The target was a cupin domain-containing protein from Sporosarcina: MIKRVKETSCLENLHQGCGRVHIQKNLTEEDQVEGLALFATVIVEPHASIGYHLHTKDAEAYYILRGEGIFLNHLEERVPVKAGDLCLITKGQSHGLENPHDMEIELIAIVY

The starting binder was a nanobody: EVQLVESGGGLVQAGGSLRLSCVASGITIKDYDFAWYRQPPGNERDWVATIGPEKTKYADSVKGRFTVSRDNAKNTLYLQMNSLEPEDTATYYCWDDNRFIWGQGTLVTVSS

Computed backbone of the complex, before any changes:
């Protein structure tokens, strides 16, 4: 199966962050894929963020496709990240992502 | 499967009140961020409010008139809407910031 056209949702203040984040779910519940809770393409607008939030029962990875940003890790440390980087937290940890730049960040988000 | 089901919409005169409900299944709402959005006829979805474990945030257009809350025992989110105006006419959607899931929506019509 090939999936080519995806709906985009525009979210504000995602996880009580700031600005706008655009989301395309690459997999949906209808696809019946086990083992992944989320597989999405995410665009973080200039000066927007995904707010710092806890994963109690799952893990999440951000794979940066393009752009640069600041990853807030499980210790609340601000870590610069760029295209090609994998930002991972595991169950019981928190994370966030800030885009302090004038360019978009594009990433793949996977929850498992 | 995670589902969000909104209810409580209807026709109300300006100055009136409504309470919307969003029943979640397949996920517990405790410890997670959820949001209300609204889509006026022929327009994009607009952010209304976010409720998280510790913080709640409101759009300026509804601040002081709308209140979000939750009942963890019923796994239900609420949007109390007071002092309704015709400009509040929209389909109201519940949104899960963690799993990127929309509810089906409930229509609110405010007549003058």
């Amino acid at each position: 199966m090939i999936k080519r056209v995806k709906e985009t949702s525009c979210l504000e203040n995602l996880h009580q962050g700031c600005g706008r984040v655009h989301i395309q779910k690459n997999l949906t519940e209808e696809d019946q894929v086990e083992g992944l809770a989320l597989f999405a393409t995410v665009i973080v607008e200039p000066h927007a963020s995904i707010g710092y939030h806890l994963h109690t029962k799952d893990a999440e990875a951000y794979y940066i496709l393009r752009g640069e940003g600041i990853f807030l890790n499980h210790l609340e440390e601000r870590v610069p990240v760029k295209a090609g980087d994998l930002c991972l937290i595991t169950k019981g940890q928190s994370h966030g992502l800030e885009n302090p730049h004038d360019m978009e960040i594009e990433l793949i988000a996977i929850v498992y | 499967e995670v589902q969000l089901v909104e209810s409580g919409g209807g026709l109300v005169q300006a100055g009136g009140s409504l309470r919307l409900s969003c029943v979640a299944s397949g996920i517990t709402i405790k410890d997670y961020d959820f949001a209300w959005y609204r889509q006026p006829p022929g327009n994009e979805r607009d952010w209304v409010a976010t409720i998280g474990p510790e913080k709640t945030k409101y759009a300026d257009s509804v601040k002081g008139r709308f209140t979000v809350s939750r009942d963890n025992a019923k796994n239900t989110l609420y949007l109390q809407m007071n002092s309704l105006e015709p400009e509040d006419t929209a389909t109201y959607y519940c949104w899960d910031d963690n799993r990127f899931i929309w509810g089906q929506g409930t229509l609110v019509t405010v007549s003058s």

Let's begin with the site. On the target, it took in a strand and loop from Ser9 to Gly17, strand residues Ile23, Lys25, Ala37 and Leu38, and the stretch from Tyr52 to Asp58. Numbering runs sequentially along each chain, rather than by an antibody scheme, and edits always refer to the binder. Every structure and binding change here was computed by a prediction model, and none was measured.

## Candidate 1

T50S/D97N/F100W came out far behind the starting design in the prediction. Originally, binder Thr50 had rested against target Gln16, Asp97 had hydrogen-bonded to target His15, and Phe100 had nestled among target Leu14, Ile23 and Leu38. Tryptophan may have crowded that patch, but with no reliable pose, no individual edit could be blamed.

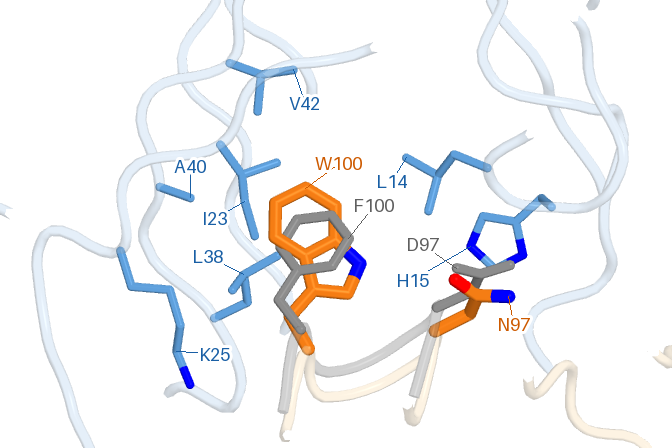
F100W and D97N near target Leu14, His15, Ile23 and Leu38, with old side chains gray, new ones orange and target residues blue. In every panel, a dashed line is a polar contact in that particular model; the text counts only contacts that most of the models share.

## Candidate 2

R99G was predicted to weaken binding. In CDR3, the arginine had lain against target Ala37 and formed a salt bridge with target Asp58; glycine merely grazed target Lys25 and Leu38. Removing the side chain probably cost packing and loosened the loop.

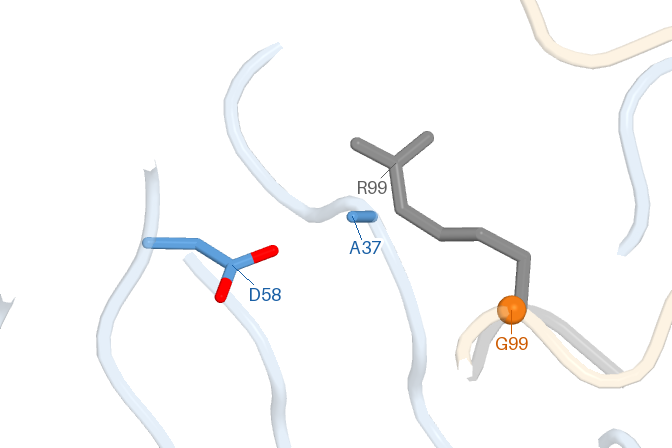
R99G beside target Ala37 and Asp58.

## Candidate 3

For D33L/T56I, the predicted effect was strongly negative. Binder Asp33, in CDR1, had hydrogen-bonded to target His15 and Gln16, which a leucine side chain cannot do, while binder Thr56 had hardly met the target. That made Asp33 the likelier culprit, though the model settled on no dependable pose.

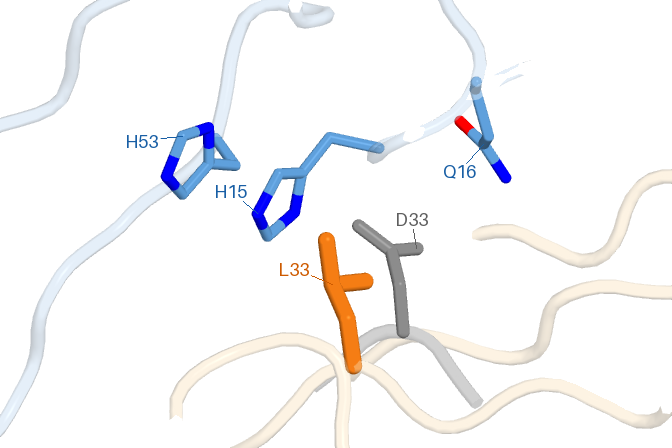
D33L beside target His15, Gln16 and His53.

## Candidate 4

D31V/T50I/T56S came out behind in the prediction. Binder Ile50 reached target His15 as well as Gln16, but Val31 largely lost the aspartate's contact with target Thr56, and binder Ser56 stayed peripheral. Binder Asp33 also lost its hydrogen bond to target Gln16, so the extra packing apparently did not cover the losses.

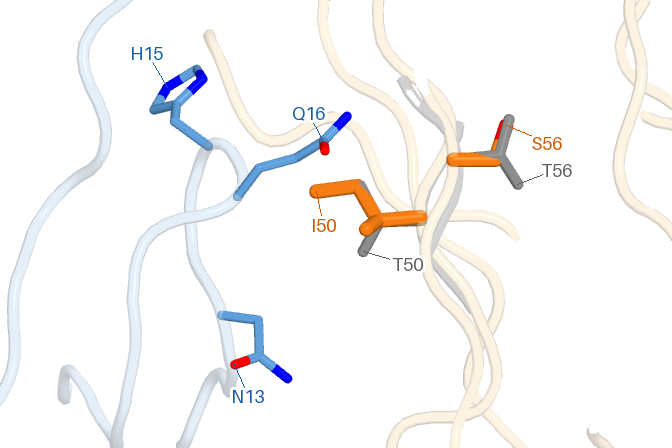
T50I and T56S near target Asn13, His15 and Gln16.

## Candidate 5

D31N/F100L was predicted to diminish binding. Binder Asn31 let go of target Thr56. Leu100 kept the backbone hydrogen bond to target Lys25 and the packing on Ile23 and Leu38, but no longer reached Leu14 or Ala40. Either retreat could have mattered.

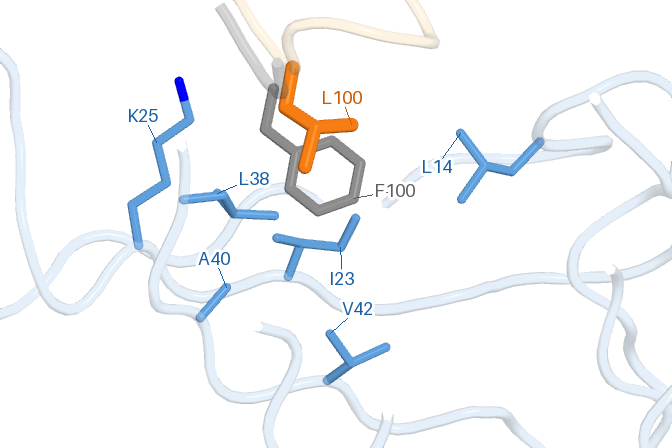
F100L among target Leu14, Ile23, Lys25, Leu38 and Ala40.

## Candidate 6

K55G/W95L/N98T was predicted to strengthen binding, and became the working design. Locally, contacts thinned: binder Gly55 lost a backbone hydrogen bond to target Gln16, Leu95 only brushed target Leu11, and Thr98 left target His15 for glancing contacts with Leu38, Asp58 and Val111.

However, the pose shifted, bringing binder Asp31 and Tyr32 against target Lys57. Perhaps smaller side chains let the nanobody settle differently, though the credit belongs to the set.

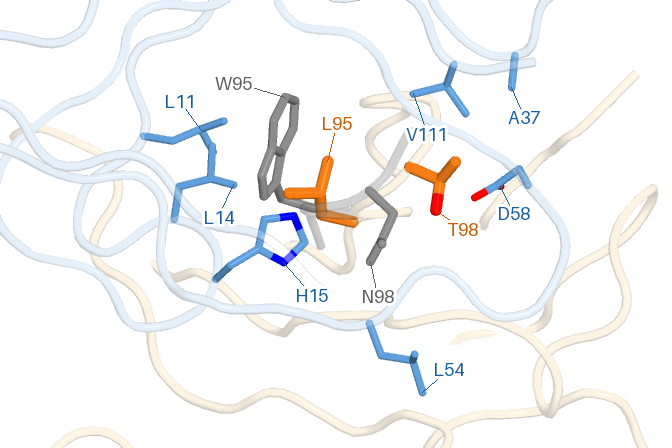
N98T and W95L near target Leu11, His15, Asp58 and Val111.

## Candidate 7

D31E/E54I/I101N left predicted binding about level with the working design. Binder Glu31 gained a salt bridge with target Lys57, and Asn101 traded packing on target Glu29 for a hydrogen bond to Lys25. Meanwhile, Ile54 gave up the glutamate's backbone hydrogen bond with target Leu54 and leaned on Gln16 instead. Gains and losses may have cancelled, and the edits were not kept.

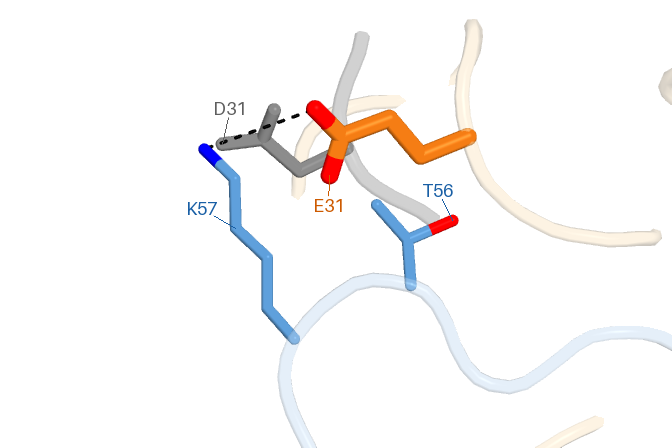
D31E beside target Thr56 and Lys57.

## Candidate 8

R99E made no real difference to the prediction and was set aside. Despite bringing a negative charge near target Asp58, glutamate preserved the packing on target Ala37 and the backbone hydrogen bond to Lys25. In this pose, reach seemed to matter more than charge.

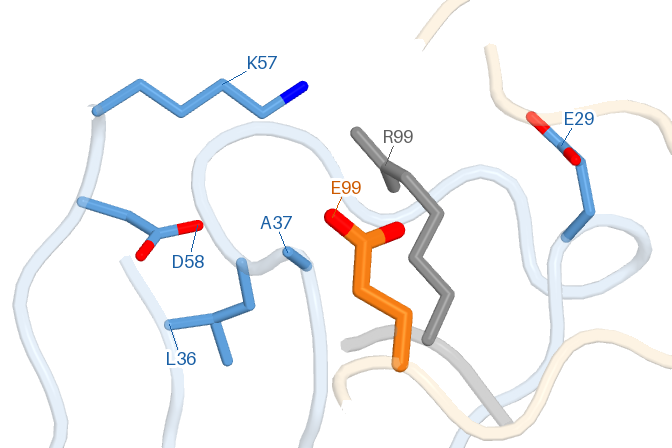
R99E near target Ala37, Lys57 and Asp58.

## Candidate 9

D33Y/F100L was predicted to weaken binding sharply. Binder Tyr33 packed on target His15 and His53, which the aspartate only skimmed in this pose, while Leu100 lost target Leu11 and Leu14. Added contact was no guarantee of improvement: a bulky, neutral ring may be a poor substitute for a carboxylate beside these histidines.

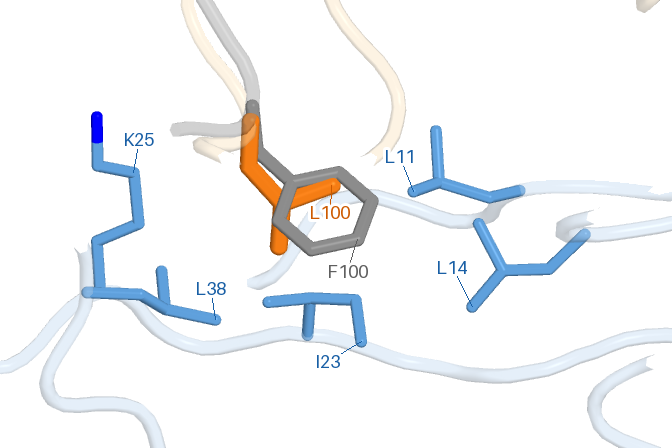
F100L among target Leu11, Leu14, Ile23, Lys25 and Leu38.

## Candidate 10

The predicted effect of D31I/D97N was negative. Binder Ile31 packed on target Thr56 and Lys57 but lost the backbone hydrogen bond to Thr56. Asn97 exchanged packing on target His15 for a backbone hydrogen bond to it and contact with Leu14. Both edits removed negative charge near target lysine or histidine, a possible cost, although the contacts gave no clear answer.

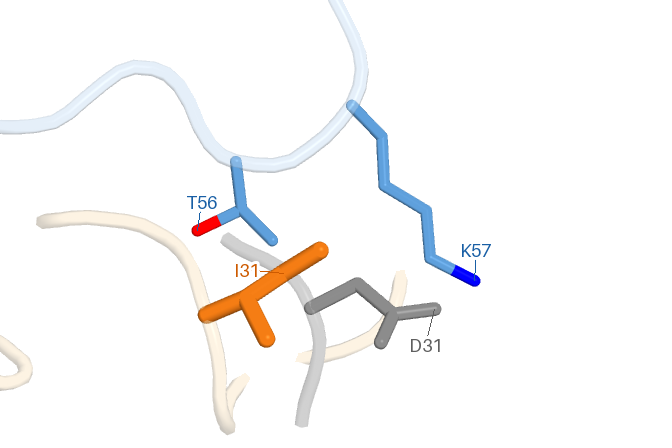
D31I beside target Thr56 and Lys57.

## Candidate 11

Y32W/K57N fell behind in the prediction. Each new side chain kept its predecessor's partner, binder Trp32 on target Lys57 and binder Asn57 on target Gln16. The cost may have arisen elsewhere, since the binder's framework residues Tyr37 and Trp47 lost contacts with target Glu12 and Asn13, respectively.

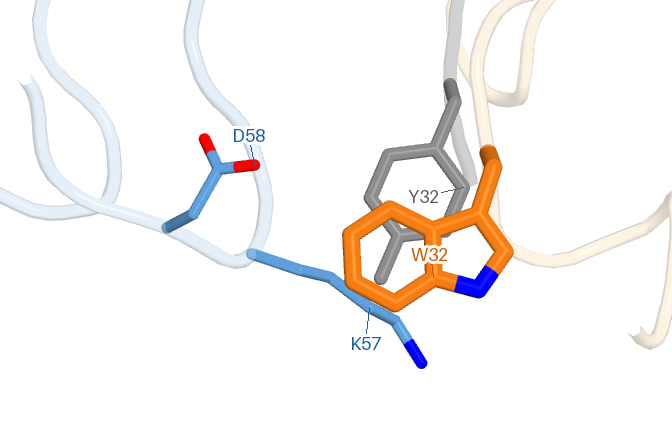
Y32W beside target Lys57 and Asp58.

## Candidate 12

With Y32D/I101E, predicted binding hardly moved, and the working design stood. Binder Asp32 lost the tyrosine's packing on target Lys57. Glu101 formed a salt bridge with target Lys25 but sat close to target Glu29, so repulsion may have offset the attraction.

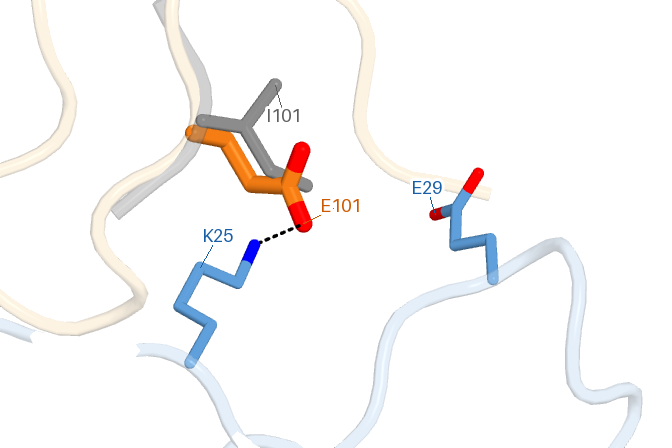
I101E near target Lys25 and Glu29.

## Candidate 13

R99S/F100L was predicted to diminish binding. Both binder positions retained their backbone hydrogen bonds to target Lys25, but Ser99 fell short of target Ala37, and Leu100 lost target Leu14. Backbone pairing alone seemed insufficient, although the two edits' effects could not be separated.

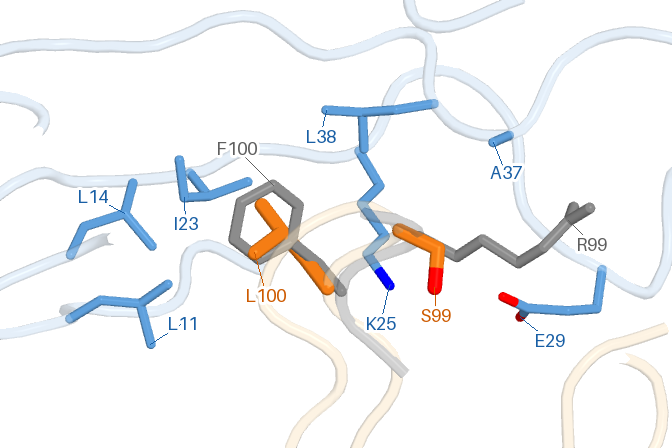
F100L and R99S near target Leu14, Ile23, Lys25 and Ala37.

## Candidate 14

F100V came out ahead in the prediction and joined the working design. Valine kept the packing on target Leu11, Ile23 and Leu38 and the backbone hydrogen bond to Lys25, now packing on that lysine too. The pose shifted, and binder Tyr32 hydrogen-bonded to target Thr56 and the backbone of Lys57.

Notice that valine, like leucine, gave up target Leu14, so that loss alone cannot explain the leucine candidates, which all carried another edit. Valine's compact, beta-branched shape favors an extended backbone and may have suited pairing with the target strand.

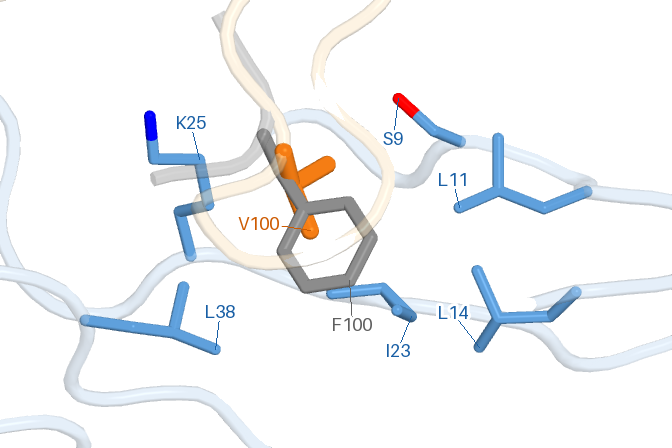
F100V among target Leu11, Leu14, Ile23, Lys25 and Leu38.

## Candidate 15

K30E/E54F was predicted to boost binding, and both edits were carried forward. Binder position 30 made no lasting contact before or after. In CDR2, Glu54 had only skirted target Gln16 and Tyr52, whereas Phe54 packed on target Tyr52 and His53. Binder Tyr32 also switched a hydrogen bond from target Thr56 to Asp58. Aromatic packing was the plausible gain, but a longer-range charge effect from Glu30 remained possible.

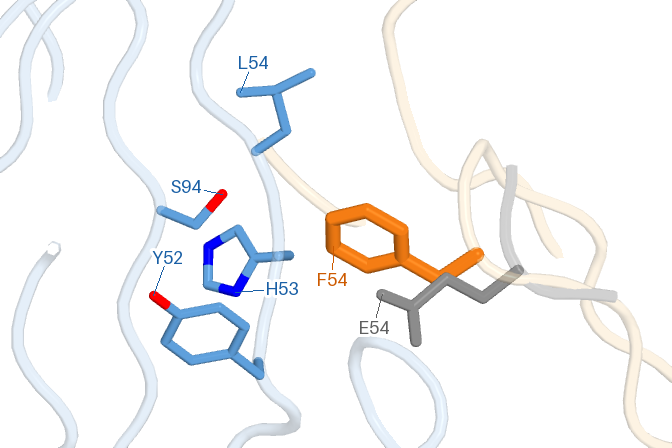
E54F beside target Tyr52, His53 and Leu54.

## Candidate 16

R99Y was neutral in the prediction and was not adopted. Tyrosine replaced arginine's salt bridge to target Asp58 with a hydrogen bond, kept Ala37 and reached Val111. Binder Tyr32, though, lost its hold on target Asp58, suggesting an even trade.

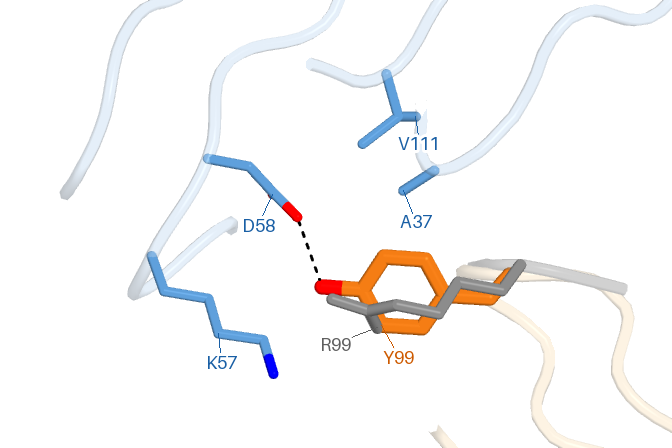
R99Y near target Ala37, Asp58 and Val111.

## Candidate 17

D33S/G55K/D97W had a large negative predicted effect. Binder Ser33 lost the aspartate's grip on target His15, and Lys55 lacked glycine's backbone hydrogen bond to target Gln16, which had formed in the working design. Trp97 still packed on target Leu14 and His15 but no longer bonded to the histidine's backbone. The polar anchoring of this loop appeared to have unravelled.

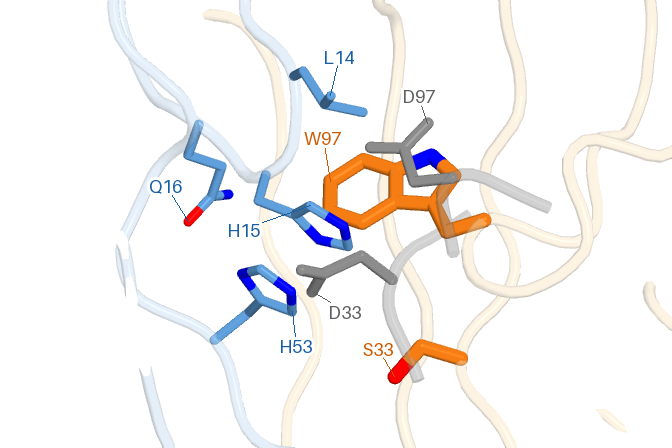
D97W and D33S near target Leu14, His15, Gln16 and His53.

## Candidate 18

D33S alone was predicted to weaken binding severely. The shorter, uncharged serine scarcely reached target His15, losing the aspartate's hydrogen bond, and binder Asp97 lost its bond to that histidine's backbone too. This edit was thus enough for a large drop, leaving the roles of G55K and D97W unresolved.

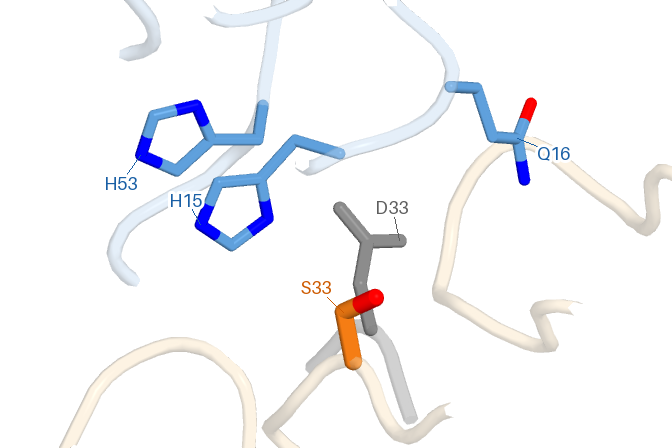
D33S beside target His15, Gln16 and His53.

## What this target wants

The best design overall was candidate 15, which carried K30E/E54F/K55G/W95L/N98T/F100V and came out far ahead of the start, with a confidently predicted interface.

Its sequence was: EVQLVESGGGLVQAGGSLRLSCVASGITIEDYDFAWYRQPPGNERDWVATIGPFGTKYADSVKGRFTVSRDNAKNTLYLQMNSLEPEDTATYYCLDDTRVIWGQGTLVTVSS

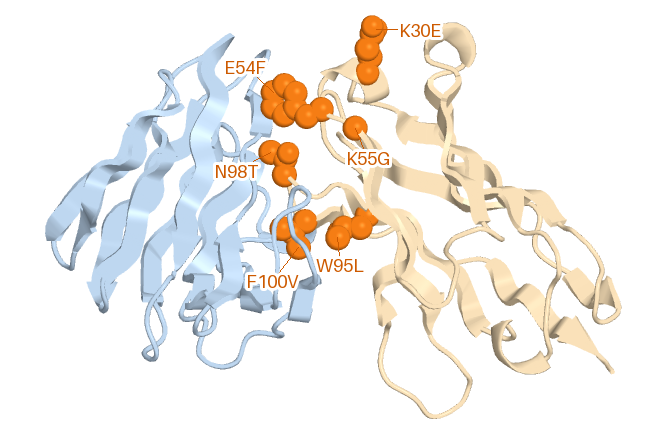
The whole final complex, with the target pale blue, the binder pale orange and side chains that differ from the start as orange spheres.

So what did the predictions favor? Above all, they favored aspartate at binder position 33, facing target His15; every candidate replacing it fell far behind. Asp97 held the same target loop and looked worth keeping, though it was never changed alone. Around it, binder Tyr37, Trp47 and Trp102 supported contacts along target Ser9 to Asn13.

At binder position 100, they favored compact, hydrophobic valine against target Leu11 and Ile23, with its backbone bonded to Lys25. Position 99 seemed to need a side chain long enough to reach target Ala37, whether arginine, glutamate or tyrosine. Phe54 against target Tyr52 and His53 was favored together with Glu30, and Gly55, Leu95 and Thr98 as a group.

The predictions argued against replacing binder Asp33, against very short side chains at position 99 and, less firmly, against leucine or tryptophan at 100. Candidates adding salt bridges from binder positions 31 or 101 brought no net predicted gain.